# Reading a Nanobody Interface on a TrkA-C Domain

The target is a TrkA-C domain-containing protein from Thermoanaerobacterium. Domains of this family are commonly found as regulatory parts of potassium transport systems.

Target sequence: MANVDESDDVAKILFEMPVAVGSFVDGKKLKDIEWPHSCLVVGIKRGGKEIIPKGNTKILAGDYIVLLGNEKDVVDIKNNIRKMTEI

The site is mostly a greasy strand surface, with Leu14, Leu40, Val41, Val42, Val66 and Leu68. Lys45, Lys49 and Glu50 add charge. Leu30 and Lys31 lie on a helix, and a loop supplies Ile52, Pro53, Lys54 and Gly55.

The binder is a nanobody, which grips mainly through three loops, CDR1 to CDR3. Numbering is sequential along each chain.

Starting binder sequence: QVQLVETGGGLVQPGGSLKLSCAASGSTSNIILMGWYRQAPGKQRELVATMVGEFRQYSEDSVKGRFTISRDNAKNTVYLQMNSLKPEDTAVYYCNADKNPVLGEEYWGQGTQVTVSS

Here is the predicted structure of the unmutated complex.
């Protein structure tokens, strides 16, 4: 970052969440999903390749969604994401 | 609200090197993705390399081992070091910055020409 954020005691981390066959997000565009406000989708891993996400990018079963969030929020983010990515 | 200015393009012989720079100005504090795309004549724009903050780099297979992306946060600048250049690397190289990929809050530079020719 070019500047220290006003909340520089808040560490950010990247993490990945797998997408299950038949889950709510399977086949949906990223922009059509209500993502937790505390995270950003910053990548999709598919078949050994990384896809740079766009709003029109569809999630497919077998993907890993790459998320960026504050470390303090990660448990809550993962819980909310699992509701959408698991059966 | 974000302006991107690319520099460093030019004409180079095969096997040569160039370093591209992209300086961002304006509302830069929340840029999450910053990187490079290229477009060769008659082809669609393709991703070359991008960084997610300071955490993760991605490079296309065709440039892995030859191109290195890096970032100087103090200068709001991203760099693309291009080594072992080949004629197929000839393209206009565009800087891209994105504040929220899902919402499409992205910005583009005007591009810099890279020509690899004997």
């Amino acid at each position: 970052m070019a500047n220290v954020d006003e909340s520089d005691d808040v560490a950010k981390i990247l993490f990945e969440m797998p997408v299950a066959v038949g889950s709510f997000v399977d086949g949906k565009k990223l922009k059509d999903i209500e993502w937790p406000h505390s995270c950003l989708v910053v990548g999709i891993k598919r078949g050994g390749k990384e896809i740079i996400p766009k709003g029109n990018t569809k999630i497919l079963a077998g993907d890993y969604i790459v998320l960026l969030g504050n470390e303090k929020d990660v448990v809550d983010i993962k819980n909310n994401i699992r509701k959408m990515t698991e059966i | 609200q974000v302006q991107l200015v690319e520099t460093g393009g030019g004409l180079v012989q095969p096997g040569g090197s160039l370093k591209l720079s992209c300086a961002a100005s304006g509302s830069t504090s929340n840029i999450i993705l910053m990187g490079w795309y290229r477009q060769a004549p008659g082809k669609q724009r393709e991703l070359v390399a991008t960084m997610v903050g300071e955490f993760r780099q991605y490079s296309e297979d065709s440039v892995k081992g030859r191109f290195t992306i890096s970032r100087d946060n103090a200068k709001n600048t991203v760099y693309l070091q291009m080594n072992s250049l080949k004629p197929e690397d000839t393209a206009v190289y565009y800087c891209n910055a994105d504040k929220n990929p899902v919402l499409g809050e992205e910005y583009w530079g005007q591009g810099t020409q890279v020509t690899v020719s004997s």

Every structure and outcome here is computed, a model's opinion of the interface and not a laboratory measurement. Each round tests its changes on the parent sequence, the best design so far.

## 1. Y58F + V102I

What happens when Tyr58 in CDR2 loses its hydroxyl and Val102 in CDR3 grows slightly?

Prediction: binding is reduced, so the parent sequence stays. Phe58 keeps Tyr58's contact with the target's Glu50 and adds Ile52. Ile102 still touches Leu30, Lys31 and Val41, as Val102 did. Elsewhere, binder Asn100 loses Leu40. These contacts do not explain the size of the drop, and the pair leaves neither change isolated.

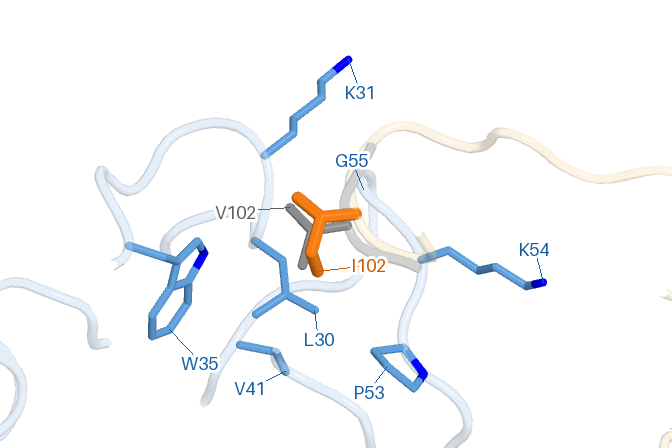
V102I in close-up, with the old side chain gray, the new one orange and target residues including Leu30, Lys31 and Val41 blue. Each close-up shows one of several predicted models, with close polar atoms joined by dashes; some don't hold up in repeat predictions, and the text doesn't count them.

## 2. N30G + G53L

Asn30 sits in CDR1 and Gly53 in CDR2, neither steadily touching the target. What do a smaller residue at 30 and a greasy one at 53 do?

Prediction: binding is improved, and both changes enter the parent sequence. Leu53 now rests on the target's Leu68, while Gly30 still touches nothing. Nearby, Leu33 reaches Val42, Arg56 reaches Leu14 and Tyr58 reaches Ile52. A likely reason is that leucine adds greasy surface against a greasy neighbor, though the two changes are not separated.

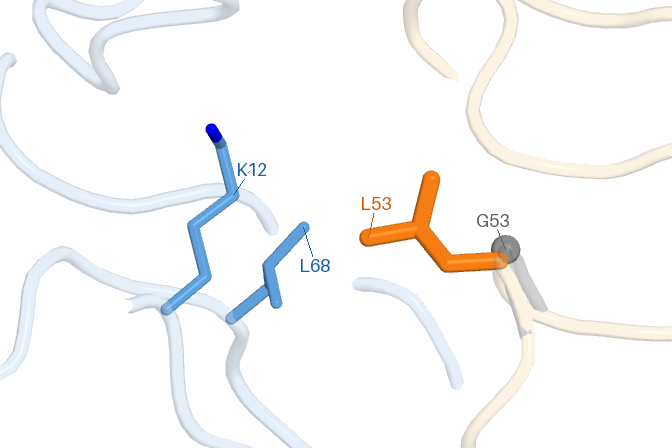
G53L in close-up, with the target's Lys12 and Leu68.

## 3. S29K + L33W

Can CDR1 take a positive charge at 29 and a much larger ring at 33?

Prediction: the modelled interaction gets weaker, and the parent sequence is kept. Trp33 holds Leu33's contacts with Val42 and Ile52 and adds Pro53, while Lys29, like Ser29, makes no steady contact. Pro101 gains a backbone-to-backbone hydrogen bond with Gly55. Against that, Ile32 and Leu53 both lose Leu68, and Thr50 loses Ile52. Perhaps tryptophan's bulk disturbs its neighbors, but Lys29 came with it.

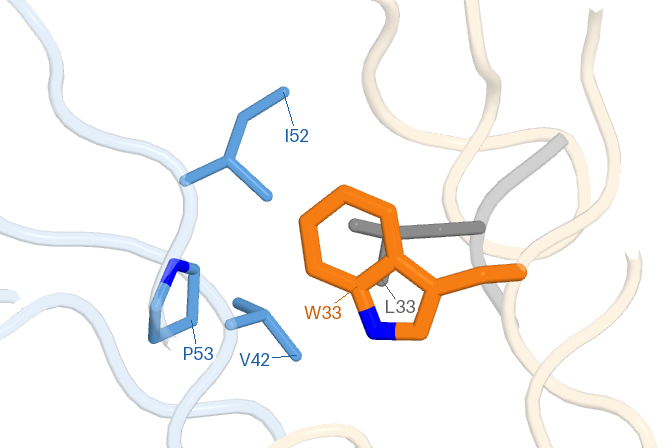
L33W in close-up, with the target's Val42, Ile52 and Pro53.

## 4. L33I + N100P

Leu33 becomes a differently branched residue of equal size, and Asn100 in CDR3 becomes proline. Does the interface hold?

Prediction: the pair is strongly disfavored by the calculation, and the parent sequence stands. Before the changes, Leu33 touches Val42 and Ile52, and Asn100 touches Leu40. Afterwards the model cannot place the binder reliably, so there are no new contacts to interpret. The cause stays open, as does each change's share.

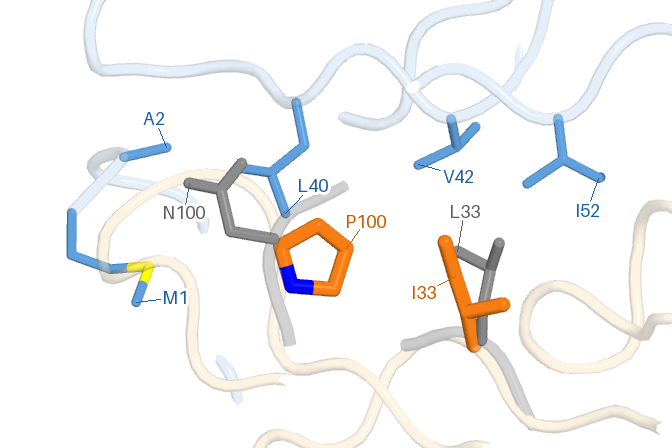
L33I and N100P laid onto the earlier design's pose, near the target's Leu40, Val42 and Ile52.

## 5. V102Y

What if Val102 alone becomes a large, aromatic tyrosine?

Prediction: this change is expected to destabilize the complex badly, so Val102 remains. Valine touches Leu30, Lys31 and Val41. Tyr102 keeps Val41, trades the other two for Trp35 and Leu40, and adds a side-chain hydrogen bond to the backbone of Val41. The backbone hydrogen bond with Gly55 survives, and binder Asp98 gains a salt bridge with Lys54. Yet Ile32 leaves Leu68 for Glu6, Leu33 loses Val42, Arg56 loses its salt bridge with Glu16, and binder Glu54 comes near the like-charged Asp8. Tyrosine is probably too large here to leave its neighbors in place.

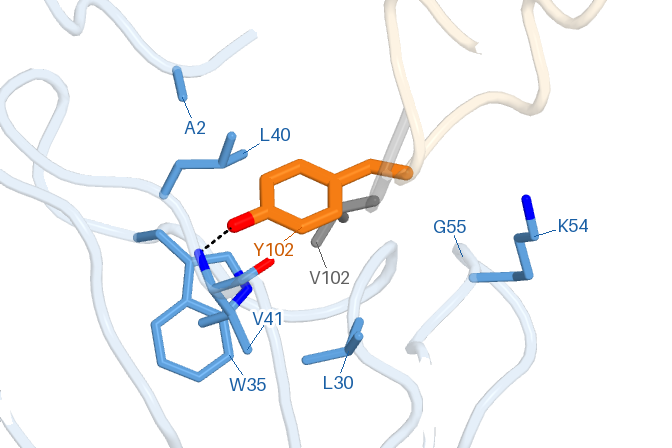
V102Y in close-up, with target residues including Trp35, Leu40, Val41 and Gly55.

## 6. R56S + V102W

Arg56 in CDR2 loses its charge while Val102 becomes tryptophan. How does the pair fare?

Prediction: the effect is strongly negative, and neither change is carried forward. Arg56 had touched Leu14 and formed salt bridges with Glu16 and Glu50, despite lying near Lys45. Val102 had its contacts with Leu30, Lys31 and Val41. No trustworthy pose replaces them. Excess size at 102 is a plausible part of the cause, given tyrosine's result, but the share owed to Ser56 is unknown.

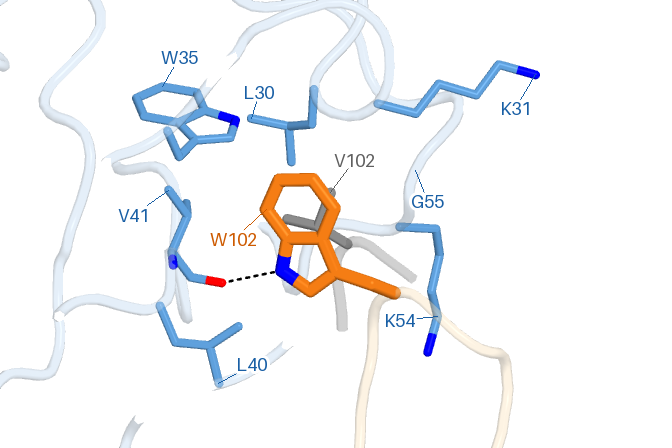
V102W in close-up, with target residues including Leu30, Lys31, Trp35 and Val41.

## 7. L53Y

Leu53 rests on Leu68. Would a larger aromatic ring serve better?

Prediction: binding is reduced, and Leu53 stays. Tyr53 keeps Leu68 and adds Lys12. Around it, Val52 gains Leu68, Phe55 gains Ile13, and Gln57 gains a hydrogen bond to Glu50. However, Ile32 and Phe55 lose Leu68, and Thr50 loses Ile52. The larger side chain may be crowding the others around Leu68.

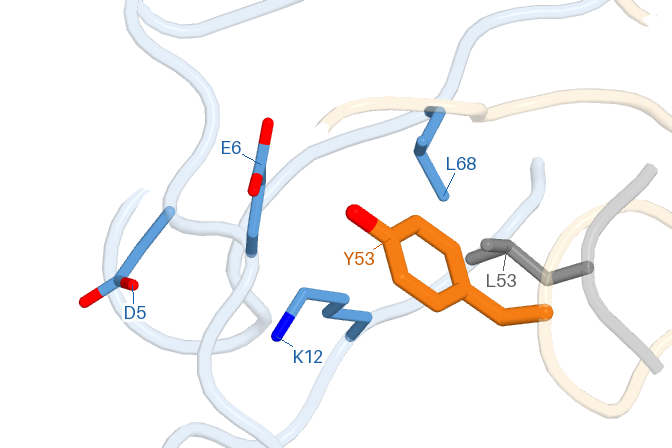
L53Y in close-up, with the target's Asp5, Glu6, Lys12 and Leu68.

## 8. I32V

What does trimming one carbon from Ile32 in CDR1 do?

Prediction: the complex is stabilized, and Val32 joins the parent sequence. The contacts alone would not suggest it: Ile32 touches Leu40 and Leu68, Val32 keeps only Leu68, and Leu33 loses Val42. Valine remains greasy, as this patch would seem to require, but the contacts do not explain the gain.

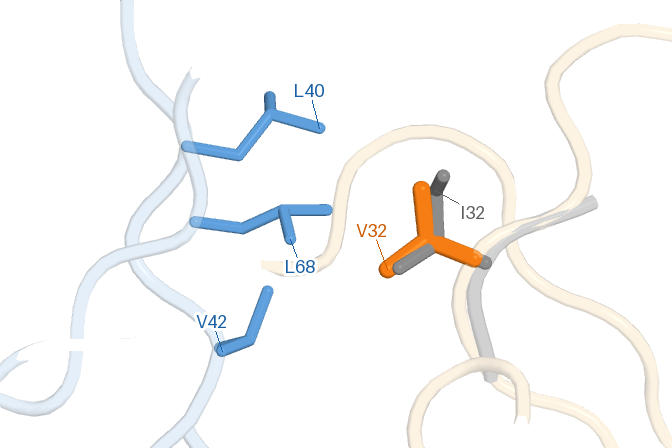
I32V in close-up, with the target's Leu40, Val42 and Leu68.

## 9. R56S + V102W

The pair from round 6 returns, now beside Val32. Does the new background alter the answer?

Prediction: no, the pair is again heavily disfavored, and the parent sequence is unchanged. The same things are at stake: Arg56's salt bridges with Glu16 and Glu50, and Val102's contacts with Leu30, Lys31 and Val41. Again no dependable pose emerges. Tryptophan's size remains a reasonable suspicion, and the two changes remain unseparated.

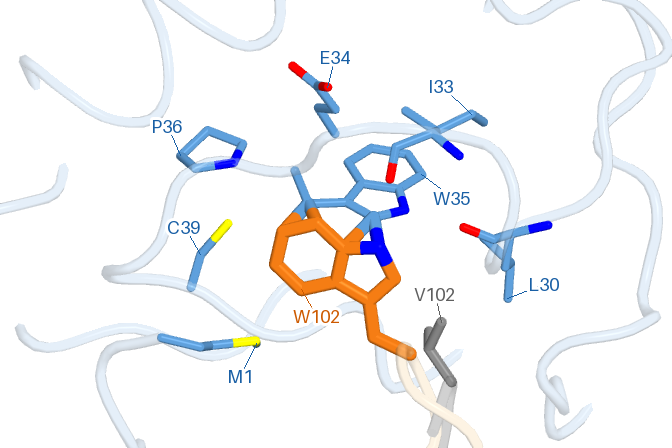
V102W in close-up on the newer background, with target residues including Leu30, Trp35 and Pro36.

## 10. V52D + P101V

Val52 in CDR2 becomes negatively charged, and Pro101 in CDR3 becomes valine. Can the interface absorb both?

Prediction: binding is greatly reduced, and both changes are dropped. Val52 had rested on Val42 and Pro101 on the target's Pro53; the variant has no reliable pose. A charge facing a greasy valine is a likely problem, though P101V may contribute.

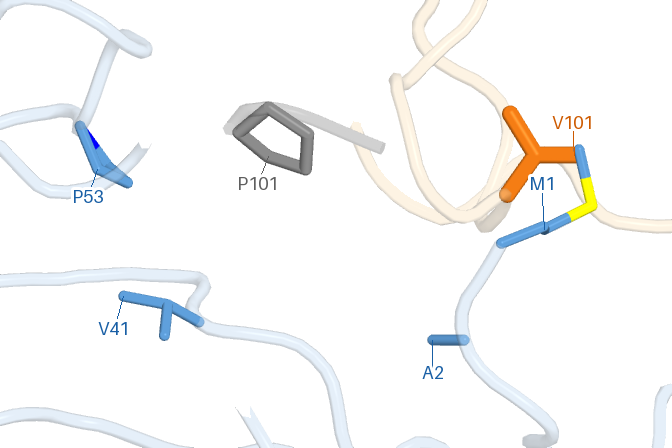
P101V laid onto the earlier design's pose, with the target's Met1, Ala2, Val41 and Pro53.

## 11. L33F + Y58L

One greasy residue gains a ring and an aromatic one loses its own. Where does the balance fall?

Prediction: binding is essentially unchanged, so the parent sequence keeps Leu33 and Tyr58. Leu33 had only a slight hold on Val42 and Ile52, and Phe33 touches both more firmly. Leu58 retains Tyr58's contacts with Glu50 and Ile52. Arg56 gains contact with Glu50 as Thr50 loses Ile52. The level result fits an exchange among largely greasy side chains, though opposing effects could also cancel.

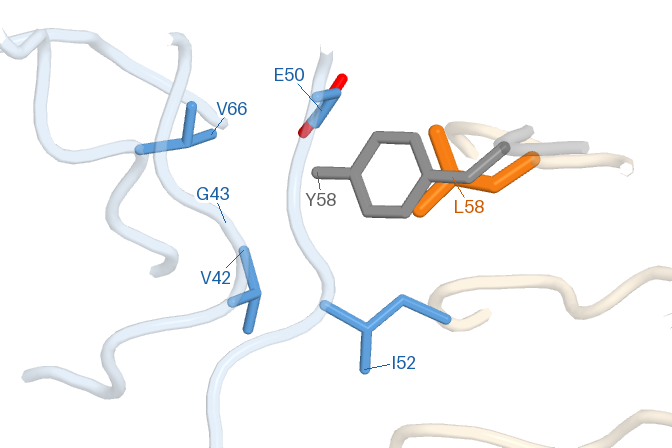
Y58L in close-up, with target residues including Val42, Glu50 and Ile52.

## 12. Q57F

Does it matter if polar Gln57 in CDR2 becomes a greasy ring?

Prediction: the calculation sees no real difference, and Gln57 stays. Neither side chain makes steady contact with the target in this pose, which probably explains the indifference.

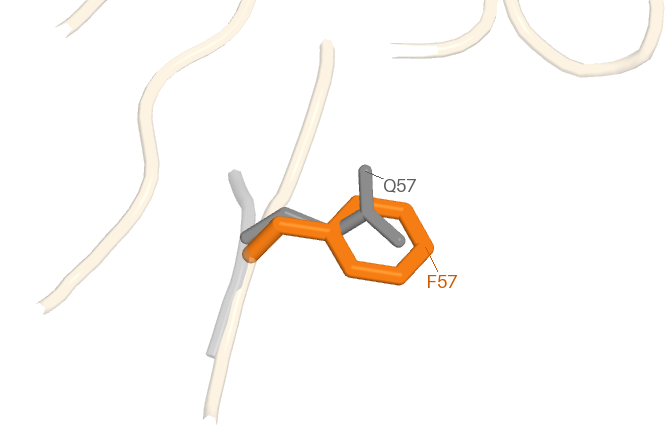
Q57F in close-up, with no target residue near enough to be drawn.

## 13. F55R + R56H

Two CDR2 neighbors change: Phe55 becomes arginine and Arg56 becomes histidine. What follows from moving the arginine by one position?

Prediction: the modelled interaction gets stronger, and both changes enter the parent sequence. Phe55 had touched Lys12, Leu14 and Leu68. Arg55 keeps Leu14 and forms a salt bridge with Glu50, although it lies near Lys45. His56 makes no steady contact, so Arg56's salt bridges go. The binder also shifts: Gln57 now hydrogen-bonds to Glu50 and to the backbone of Val42, while Tyr58 loses Glu50 and Ile52. Opposite charges meeting at Glu50 may help, but the pair shares the credit.

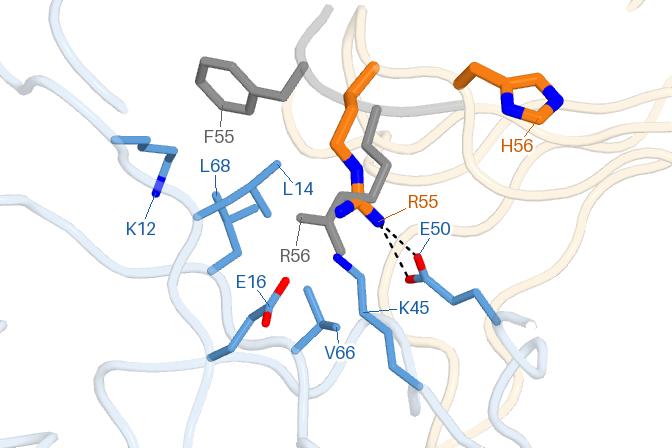
F55R and R56H in close-up, with target residues including Leu14, Glu16, Lys45 and Glu50.

## 14. V52F + N100Y

Would larger aromatic residues at 52 and 100 fill the interface better?

Prediction: the complex is severely destabilized, and the parent sequence remains. Val52 touches Leu14 and Val42; Phe52 keeps Val42 but swaps Leu14 for Pro53. Tyr100 touches Met1 instead of Asn100's Leu40. The pose moves. His56 gains Val42, Tyr58 gains Ile52 and Asp98 gains a salt bridge with Lys54, but Val32 and Leu53 lose Leu68, and Arg55 loses Leu14. Added bulk probably forces the shift, from one position or both.

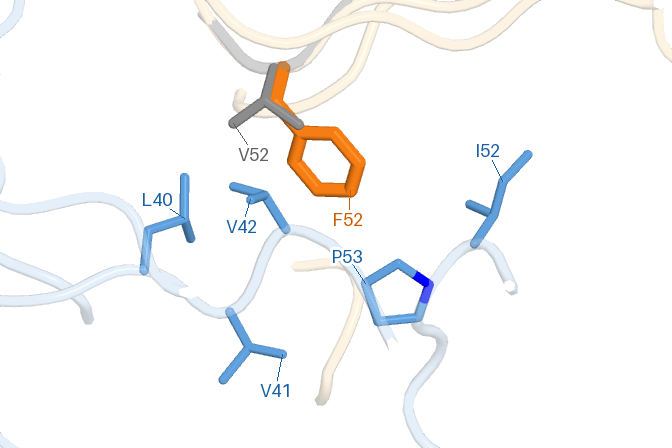
V52F in close-up, the old binder laid onto the new pose, with target residues including Val42, Ile52 and Pro53.

## 15. R55Y

Can a neutral aromatic residue replace Arg55?

Prediction: binding is reduced, so Arg55 stays. Tyr55 makes no steady contact, giving up Leu14 and the salt bridge with Glu50. His56 partly compensates by touching Leu14 and hydrogen-bonding to Glu50, and Tyr37 gains a hydrogen bond to Lys54. But Val52 loses Leu14, and Gln57 loses both its hydrogen bonds. The missing positive charge opposite Glu50 is the likeliest reason.

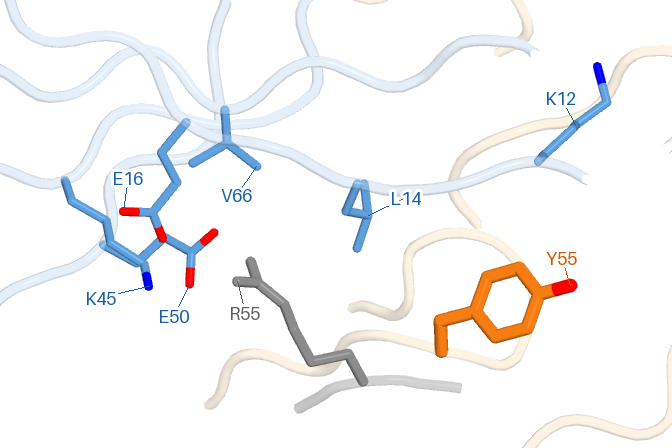
R55Y in close-up, with target residues including Leu14, Lys45 and Glu50.

## 16. V32T + V102L

Val32 becomes a polar residue of similar size, and Val102 becomes a longer greasy one. Does either loop suffer?

Prediction: the pair is disfavored, and both valines stay. Val32 touches Leu40, Val42 and Leu68; Thr32 keeps only Val42. Leu102 holds Leu30 and Val41 and adds Trp35 and Pro53, but loses Lys31 and the backbone hydrogen bond with Gly55. Leu33 gains Val42. Threonine's polarity may suit the greasy patch poorly, but Leu102 could be equally responsible.

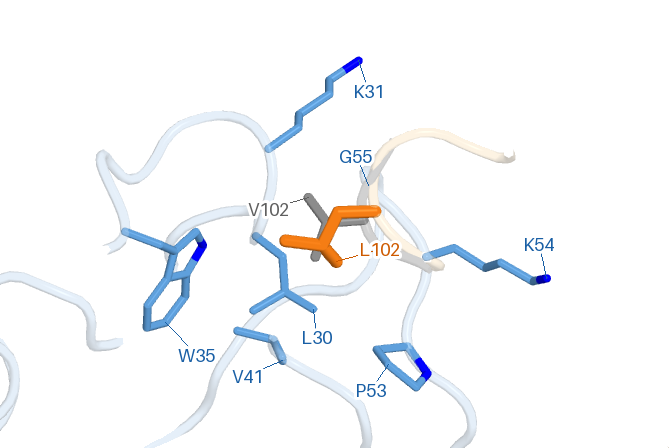
V102L in close-up, with target residues including Leu30, Lys31, Val41 and Gly55.

## 17. S29E + V52N

What do a negative charge at 29 and a polar amide at 52 do?

Prediction: the effect is strongly negative, and the parent sequence is kept. Ser29 had only a faint contact with Glu6, while Val52 rested on Leu14 and Val42. No believable pose remains. Asparagine's polarity is a likely poor match for those greasy residues, though Glu29 is not cleared.

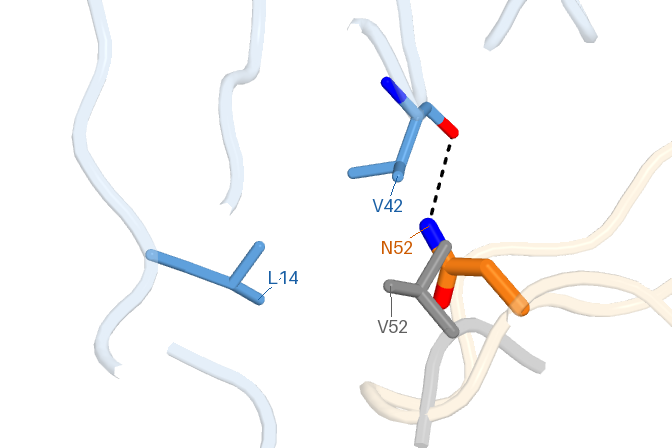
V52N in close-up, with the target's Leu14 and Val42.

## The final design

The best design is the parent sequence left by round 13. It carries N30G, I32V, G53L, F55R and R56H, and its predicted binding is far better than the starting design's.

Final binder sequence: QVQLVETGGGLVQPGGSLKLSCAASGSTSGIVLMGWYRQAPGKQRELVATMVLERHQYSEDSVKGRFTISRDNAKNTVYLQMNSLKPEDTAVYYCNADKNPVLGEEYWGQGTQVTVSS

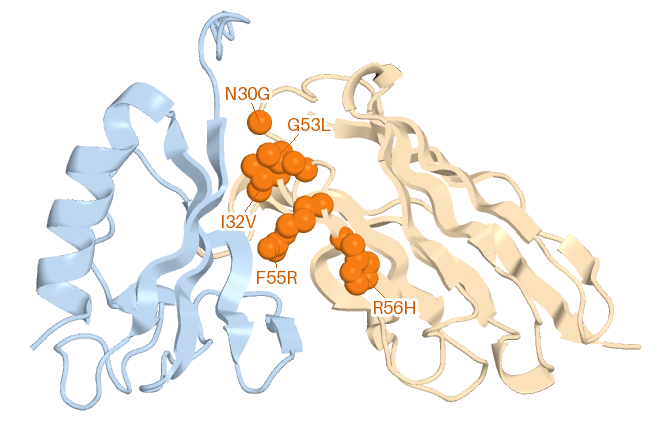
The whole final complex, target pale blue and binder pale orange, with side chains that differ from the start as orange spheres.

## What this target wants from a binder

The predictions favor compact, greasy side chains against the strand surface. Val32 lies on Leu40, Val42 and Leu68, Val52 on Leu14 and Val42, and Leu53 on Leu68. At 32, valine beats isoleucine on its own; at 53, tyrosine alone loses to leucine. At 52, aspartate, phenylalanine and asparagine all fare very badly, but always with a partner change.

Position 102 favors valine, which touches Leu30, Lys31 and Val41. Tyrosine fails there by itself; isoleucine, leucine and tryptophan fail only in pairs. Nearby, Asn100 meets Leu40 and Pro101 meets Pro53. Their replacements also lose in pairs, so keeping both is the cautious choice.

Glu50 calls for a positive partner. Arg55 supplies it, and tyrosine there is worse. Gln57 adds hydrogen bonds in the final pose; phenylalanine was neutral at 57 only before those bonds existed. Binder Glu106 and Asp61 pair with Lys54 and Lys49, sensible charge matches that no round tests.

Position 33 is less clear: phenylalanine is neutral alongside Y58L, while tryptophan and isoleucine sit in losing pairs. What to avoid is clearer: polar or charged groups facing the greasy strands, and extra bulk at 102 or 53. A new contact is no guarantee either, since several disfavored changes gain some while disturbing their neighbors.